Designing a minibinder against an archaeal KEOPS subunit

An exposed strand edge beside a partly hydrophobic helix poses a double chemical problem. The strand offers backbone hydrogen bonds that demand precise alignment, while the helix offers nonpolar side chains to bury, with charged ones among them. That was the site presented to a 75-residue minibinder by our target, a KEOPS complex subunit from Euryarchaeota.

The target sequence: MYRIKVKLSFFFNSEKTAEAYYNGIYVDNKPFKGTSISTRIYKETLEVESESESIGTLKNTVDDIIACVEAIRKTLVL

The starting binder: SRAWRNVGRHWARAGGIRGLFAALRRFLRRLRDAARRGDDAAVDRAIEDFRRSPPRRPSAAPPDAVAVEVEFQAN

Here is the predicted structure of the unmutated complex.
């Protein structure tokens, strides 16, 4: 049995942009069975960390976080 | 429980972030598939390949930079 932890650190050039991503990720990425998600923000840095005893569940969580980041990026570009 | 083993730490600036995401997603898929079949050697190969595979040539994308850290524990 394997446990896995992934930490994504996002660096922005403004606190407002970091907050926009924080709010979008926090709202859309709630933990469920066997997986934890921690979303933290400090100035222009956003950290998203997930841990699971299921690699498949962790992969799905990471895929969702990446999709969320891409969706926010498209919104902010418009 | 056993100590966490650091699999790797990778970093990319704006243009390389998409490549880093692709590498991370490929690594997690390989790890999942190897773990499902109980193939510890394939797990080790996936970890080694991720450590050695830098992000591909970048294209522009926000955020300005991304760092990825992966830790792994076998029981």
């Amino acid at each position: 049995m394997y446990r896995i932890k992934v930490k994504l650190s996002f660096f922005f050039n403004s606190e407002k942009t970091a907050e926009a991503y924080y709010n979008g990720i926090y709202v859309d990425n709630k933990p469920f069975k066997g997986t934890s998600i921690s979303t933290r923000i400090y100035k222009e840095t956003l950290e998203v960390e997930s841990e699971s005893e299921s690699i498949g569940t962790l992969k799905n969580t990471v895929d969702d976080i990446i999709a969320c980041v891409e969706a926010i990026r498209k919104t902010l570009v418009l | 429980s056993r100590a966490w083993r650091n699999v790797g730490r990778h970093w990319a600036r704006a243009g390389g972030i998409r490549g880093l995401f692709a590498a991370l997603r490929r690594f997690l898929r390989r790890l999942r598939d190897a773990a499902r079949r109980g193939d510890d050697a394939a797990v080790d190969r996936a970890i080694e390949d991720f450590r050695r595979s830098p992000p591909r040539r970048p294209s522009a994308a926000p955020p300005d930079a991304v760092a990825v850290e992966v830790e792994f524990q076998a029981n």

In the starting model, the binder's second strand ran antiparallel to the target's N-terminal strand, and its first helix lay against a target helix. A script chose the substitutions, and each candidate was compared with the working design, the best one up to that point. However believable they seem, all structures and binding effects here were computed, never measured.

1. The first candidate combined R29Y and V70L. Binder Arg29, in the first helix, had rested against target Lys59, and binder Val70, in the second strand, against target Ile4 and Val6. Predicted stability was essentially unchanged, so the starting design stayed. The tyrosine still met Lys59, while the leucine kept only Val6. Binder Phe72 picked up target Ile4, which may have compensated.

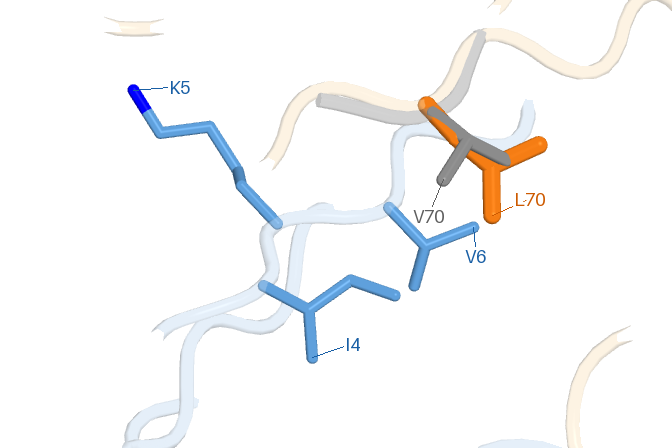
V70L beside target Ile4, Lys5 and Val6, with the old side chain in gray, the new one in orange and target residues in blue. Here and below, any dashes link polar atoms that lie close in one sampled model; the text counts only contacts that most of the models share.

2. Next came A35L, enlarging a first-helix alanine that touched target Tyr2. It made no appreciable difference to the prediction and was not kept. The leucine reached target Ile55 as well as Tyr2, but binder Asp40 lost its hydrogen bond to that tyrosine. Gains and losses may have balanced in this setting.

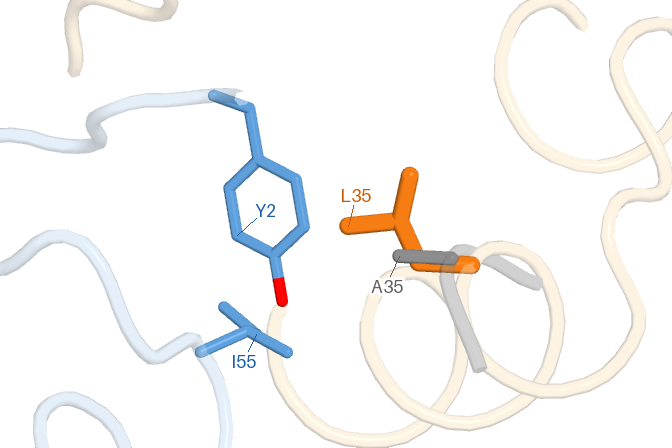
A35L with target Tyr2 and Ile55.

3. This candidate paired R32E with P63Y. Binder Arg32 had lain along target Ile55, Gly56 and Lys59, close to the lysine's like charge, and the binder's loop residue Pro63 had touched target Phe10 and Phe12. The complex was predicted to be about as stable as before, and the working design stood. The glutamate formed a salt bridge with Lys59, whereas the tyrosine only grazed target Phe11 and Asn13. Better charge pairing was perhaps offset by poorer loop packing.

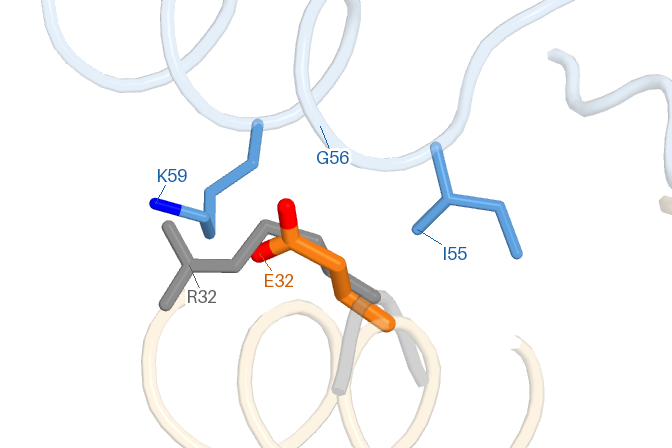
R32E near target Ile55, Gly56 and Lys59.

4. F21V and E69R came together. Binder Phe21, in the first helix, had spanned target Phe10 and Ile66, while binder Glu69 shared a backbone hydrogen bond with target Lys7. The pair was predicted to destabilize the complex and was dropped. The valine reached only Ile66, and the binder shifted so that the arginine's backbone paired with target Ser9. Either substitution could have encouraged this slip in strand register.

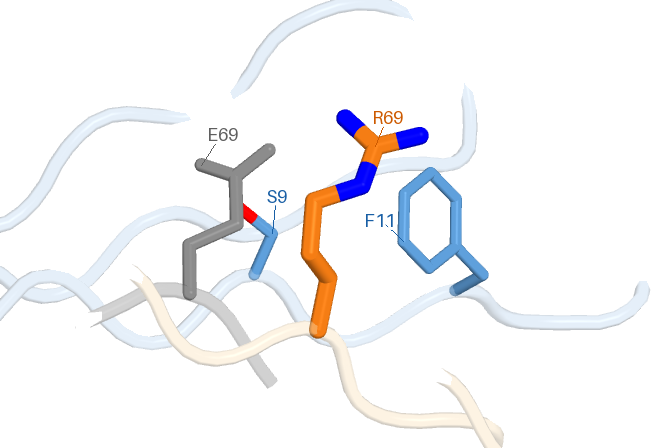
E69R with target Ser9 and Phe11, the old binder overlaid on the new pose.

5. A65G removed a methyl group at the start of the binder's second strand, where alanine had both touched target Phe11 and hydrogen-bonded to its backbone. This was predicted to stabilize the complex greatly, and the candidate became the working design. Glycine kept only the hydrogen bond. Binder Pro63 left target Phe10 and Phe12, and binder Asp64 lost its backbone bond to Phe11. Such losses do not explain a gain, but glycine's wider range of backbone angles may have relieved strain where loop met strand.

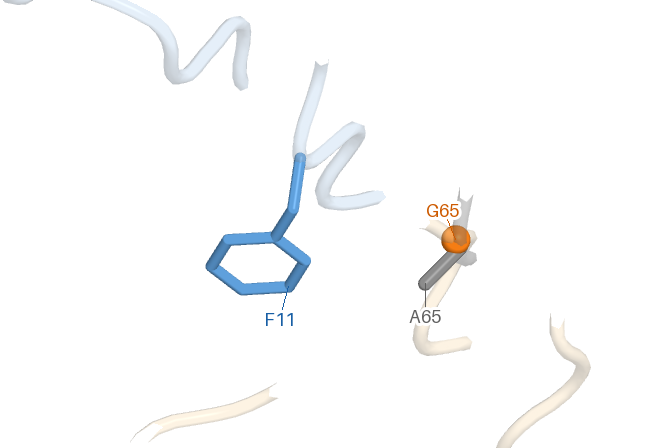
A65G next to target Phe11.

6. With that glycine in place, R32E and A35L were combined, replacing the arginine beside target Ile55, Gly56 and Lys59 and the alanine on target Tyr2. The prediction was a destabilized complex, so neither was retained. The salt bridge to Lys59 and the leucine's contact with Ile55 both appeared, but binder Asp40 lost its bond to Tyr2 and binder Arg29 left Lys59. The new interactions apparently did not repay what was disturbed.

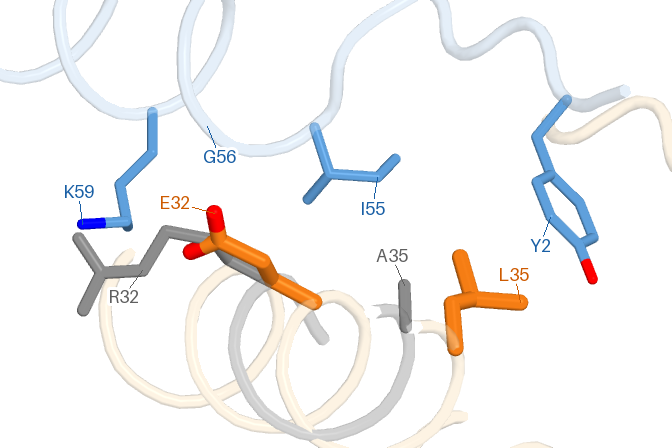
R32E and A35L among target Tyr2, Ile55, Gly56 and Lys59.

7. V43W and V70M enlarged two binder valines, the former touching target Tyr2 from the second helix, the latter touching target Ile4 and Val6. Together they were predicted to destabilize the complex and were discarded. Tryptophan added target Ile55, but methionine found no lasting contact, and binder Phe72 came away from Tyr2. Losing a compact, strand-favoring valine was one plausible cost, and crowding around Tyr2 another.

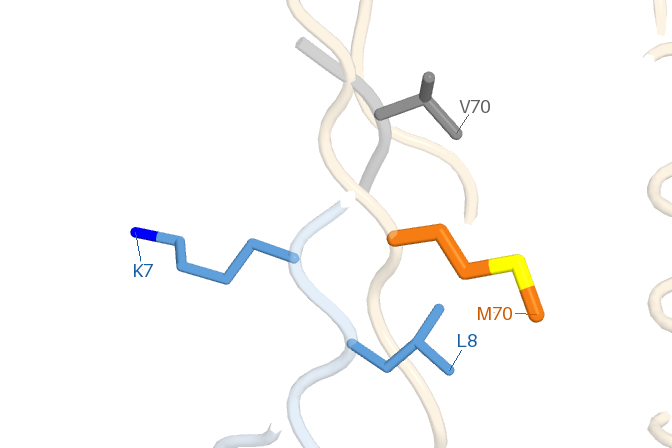
V70M with target Lys7 and Leu8, the old binder superimposed on the new pose.

8. The next candidate carried F21L and A67Y. Binder Phe21 now touched target Phe10, Ile66 and Val69, and binder Ala67 paired with the backbone of target Ser9. Destabilization was predicted, leaving the working design as it was. The tyrosine preserved the backbone bond and added nothing, while the leucine held only Ile66. The missing aromatic ring was a likely contributor, though its effect was not isolated.

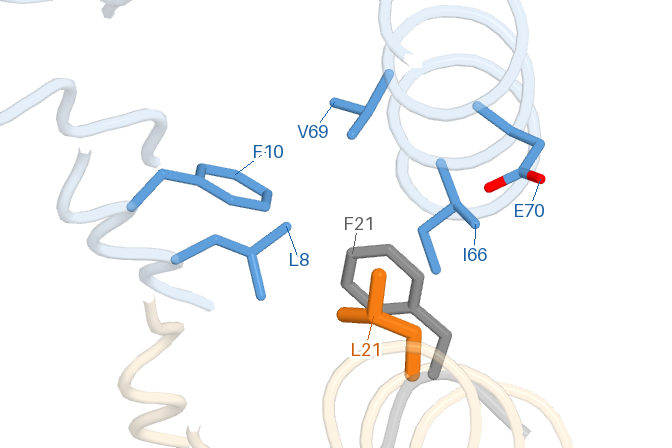
F21L amid target Leu8, Phe10, Ile66, Val69 and Glu70.

9. L24F replaced a first-helix leucine that sat against target Val62. On its own, it was predicted to destabilize the complex, and it was set aside. The ring kept Val62 and reached target Val6, but binder Phe21 lost target Val69. The extra bulk may have displaced this neighbor, one helical turn away.

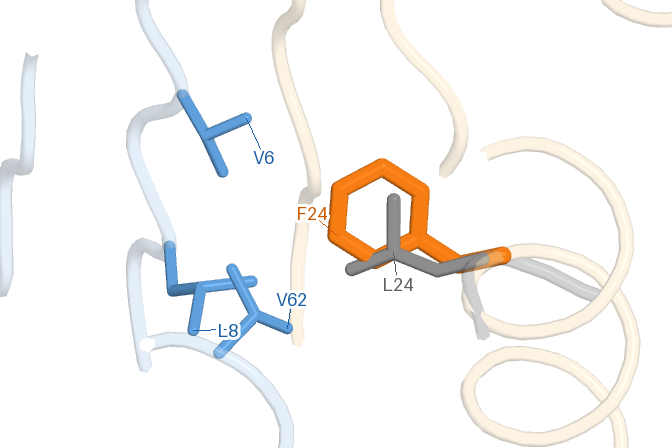
L24F with target Val6, Leu8 and Val62.

10. A67L and E69K altered two binder strand residues whose backbones bonded to target Ser9 and Lys7, respectively. They were predicted to stabilize the complex, and both joined A65G in the working design. The same backbone bonds remained and no new contact appeared, so the contacts offered no explanation. Leucine generally suits a strand better than alanine does, but neither substitution could be credited separately.

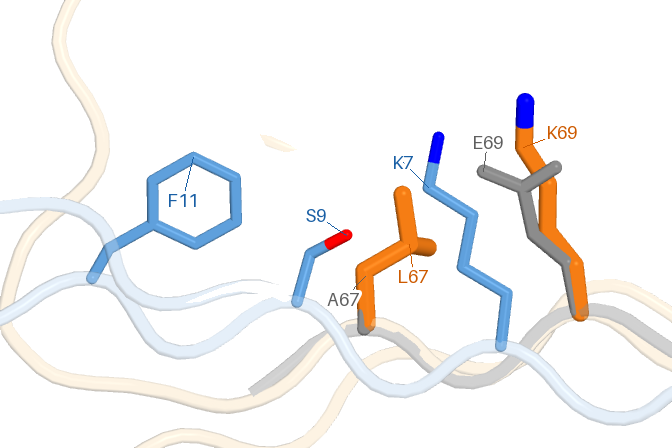
A67L and E69K opposite target Lys7, Ser9 and Phe11.

11. G65A returned a methyl group to the binder glycine that paired with the backbone of target Phe11. The reversal was predicted to destabilize the complex, so glycine stayed. Alanine again touched Phe11, and binder Asp64 regained its backbone bond there while losing its packing against target Asn13. Glycine had now been preferred in two backgrounds, suggesting that backbone freedom mattered more here than the extra contacts.

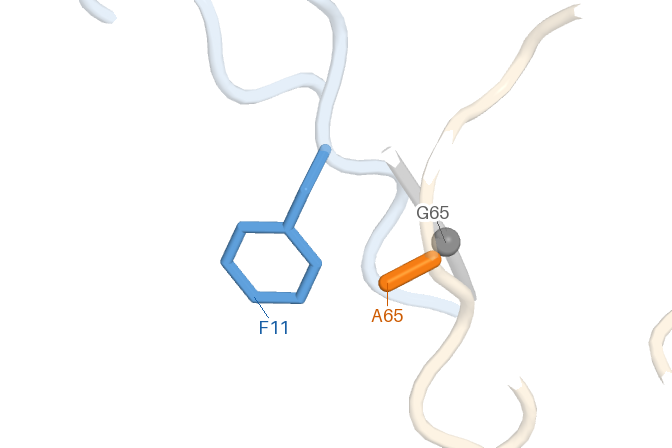
G65A next to target Phe11.

12. W4D and D64L changed two binder loops. The tryptophan had covered target Arg3, Ile4, Lys5 and Glu51, and the aspartate had touched target Phe12 and Asn13, hydrogen-bonding to the latter's backbone. This combination was predicted to destabilize the complex and went no further. Binder Asp4 made no persistent contact, and binder Leu64 retained only Phe12. Losing either the broad aromatic surface or the polar bond could have been responsible.

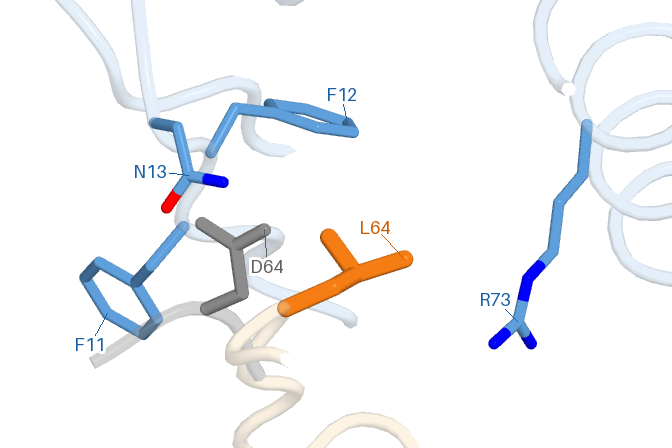
D64L near target Phe11, Phe12, Asn13 and Arg73.

13. Then came L67F and N75M, at binder positions paired through the backbone with target Ser9 and Met1. In the prediction they destabilized the complex, and neither was adopted. Both backbone bonds survived, and the methionine spread over target Met1, Tyr2, Arg3 and Glu53, while binder Gln73 lost its packing against Arg3. The contacts gave no clear reason for the decline.

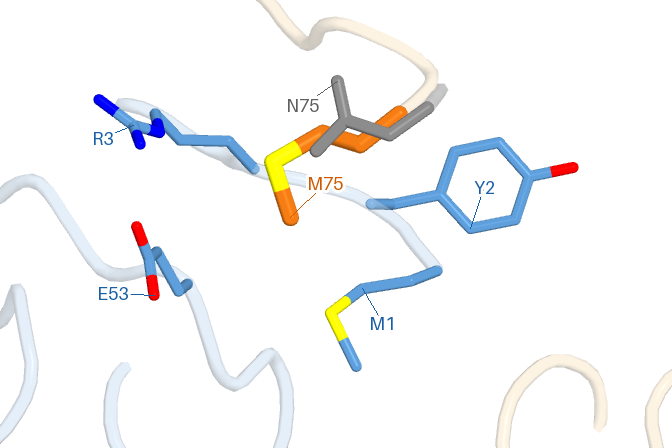
N75M with target Met1, Tyr2, Arg3 and Glu53.

14. A35L was tried alone on the current working design, where the alanine still touched target Tyr2. This time it was predicted to destabilize the complex severely, and it was rejected. As before, leucine added target Ile55 and binder Asp40 lost its bond to Tyr2. Binder Trp11 also left target Phe11. Since similar local changes had been neutral in the starting design, the cost seemed to depend on the rest of the binder.

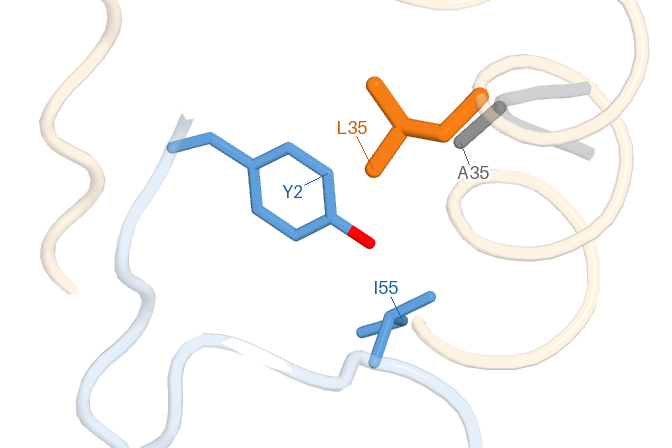
A35L beside target Tyr2 and Ile55.

15. W11E accompanied R29T. Binder Trp11, in the first strand, had leaned on target Phe11, and binder Arg29 on target Lys59. A large destabilization was predicted, and the working design was unchanged. Threonine maintained the lysine contact, but glutamate scarcely reached Phe11. Trading an aromatic partner for a charge was probably costly, although threonine's poor fit to helices may also have mattered.

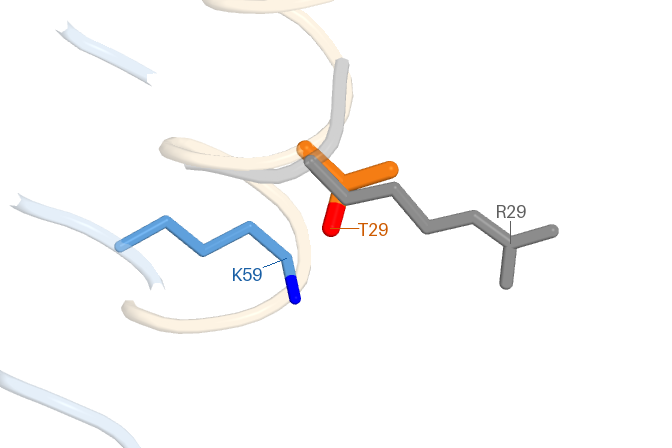
R29T with target Lys59.

16. F21T and G65L replaced the binder ring lying on target Phe10, Ile66 and Val69 and the glycine bonded to target Phe11. They were predicted to destabilize the complex greatly and were not kept. The binder could not be placed reliably, so no new contacts could be read. Both a smaller, polar side chain in a hydrophobic patch and added bulk at the strand's entrance were reasonable suspects.

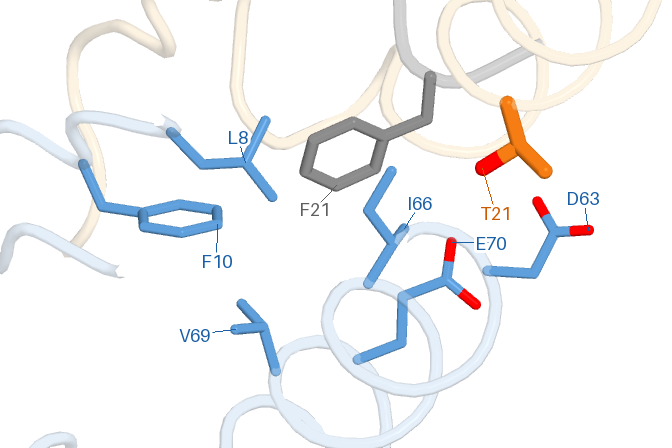
F21T with target Leu8, Phe10, Asp63, Ile66, Val69 and Glu70.

17. V68W exchanged the binder strand valine that touched target Leu8. This single substitution was predicted to destabilize the complex sharply, so valine remained. Tryptophan reached target Phe10 as well as Leu8, but binder Trp4 lost target Ile4, binder Trp11 lost target Phe11, and binder Lys69 approached the like charge of target Lys7. The large ring seemingly fitted only by disturbing the surrounding interface.

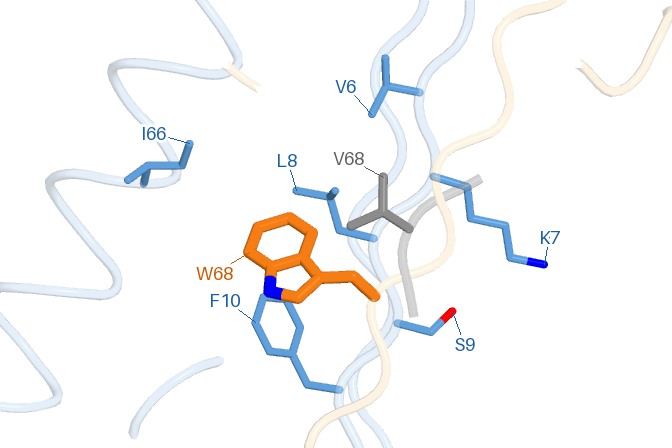
V68W among target Val6, Lys7, Leu8, Ser9, Phe10 and Ile66.

18. P63K replaced the binder loop proline, which by now only brushed target Phe11. It was predicted to destabilize the complex and was not carried forward. Lysine made just a glancing contact with target Asn13, and the binder shifted: its Leu67 bonded to the backbone of Phe11, and its Trp4 left target Arg3, Lys5 and Glu51 for Tyr2. Proline may have helped hold the register in this background, though tyrosine had been tolerated earlier alongside R32E.

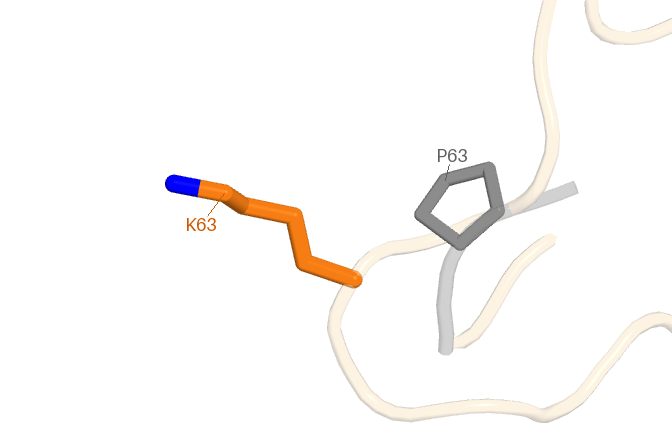
P63K with the old binder overlaid on the new pose and no target residue near enough to draw.

The best design overall was candidate 10, carrying A65G, A67L and E69K. Together these were predicted to stabilize the complex greatly relative to the start, and the interface was modelled with confidence.

The final sequence: SRAWRNVGRHWARAGGIRGLFAALRRFLRRLRDAARRGDDAAVDRAIEDFRRSPPRRPSAAPPDGVLVKVEFQAN

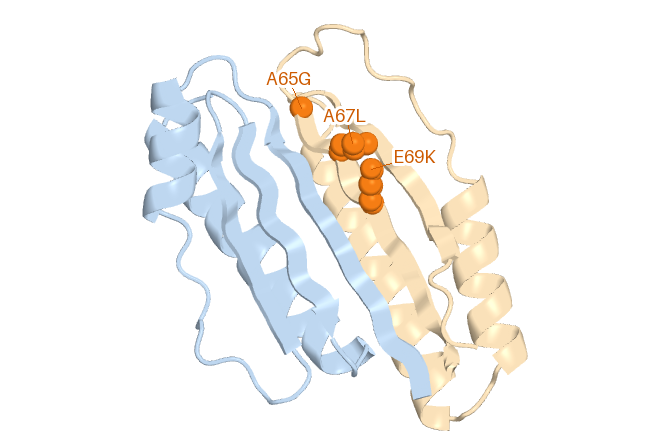
The whole final complex, with the target in pale blue, the binder in pale orange and the side chains that differ from the start as orange spheres.

So what did this target want? The predictions favored a binder strand paired in register with the target's backbone from Met1 to Phe11. The clearest preference was glycine at binder position 65, while Leu67 and Lys69 were favored as a pair. Compact valines at binder positions 68 and 70 suited target Leu8, Ile4 and Val6.

Around that strand, the favored binder kept large aromatics: Trp4 over target Arg3 to Lys5, Trp11 on target Phe11, and Phe21 across target Phe10, Ile66 and Val69, although these were only ever replaced in paired substitutions. Its leucines at 24, 28 and 31 covered the target helix, and its Arg25 formed a salt bridge with target Asp63. Near target Tyr2, it kept a small Ala35 and a hydrogen-bonding Asp40.

The predictions argued against extra bulk at binder positions 24, 65 and 68 and, in the improved design, against leucine at 35 or lysine at 63. A new salt bridge to target Lys59 brought no net benefit in the combinations tried. Above all, they favored preserving strand alignment and existing packing over gaining contacts with ever larger side chains.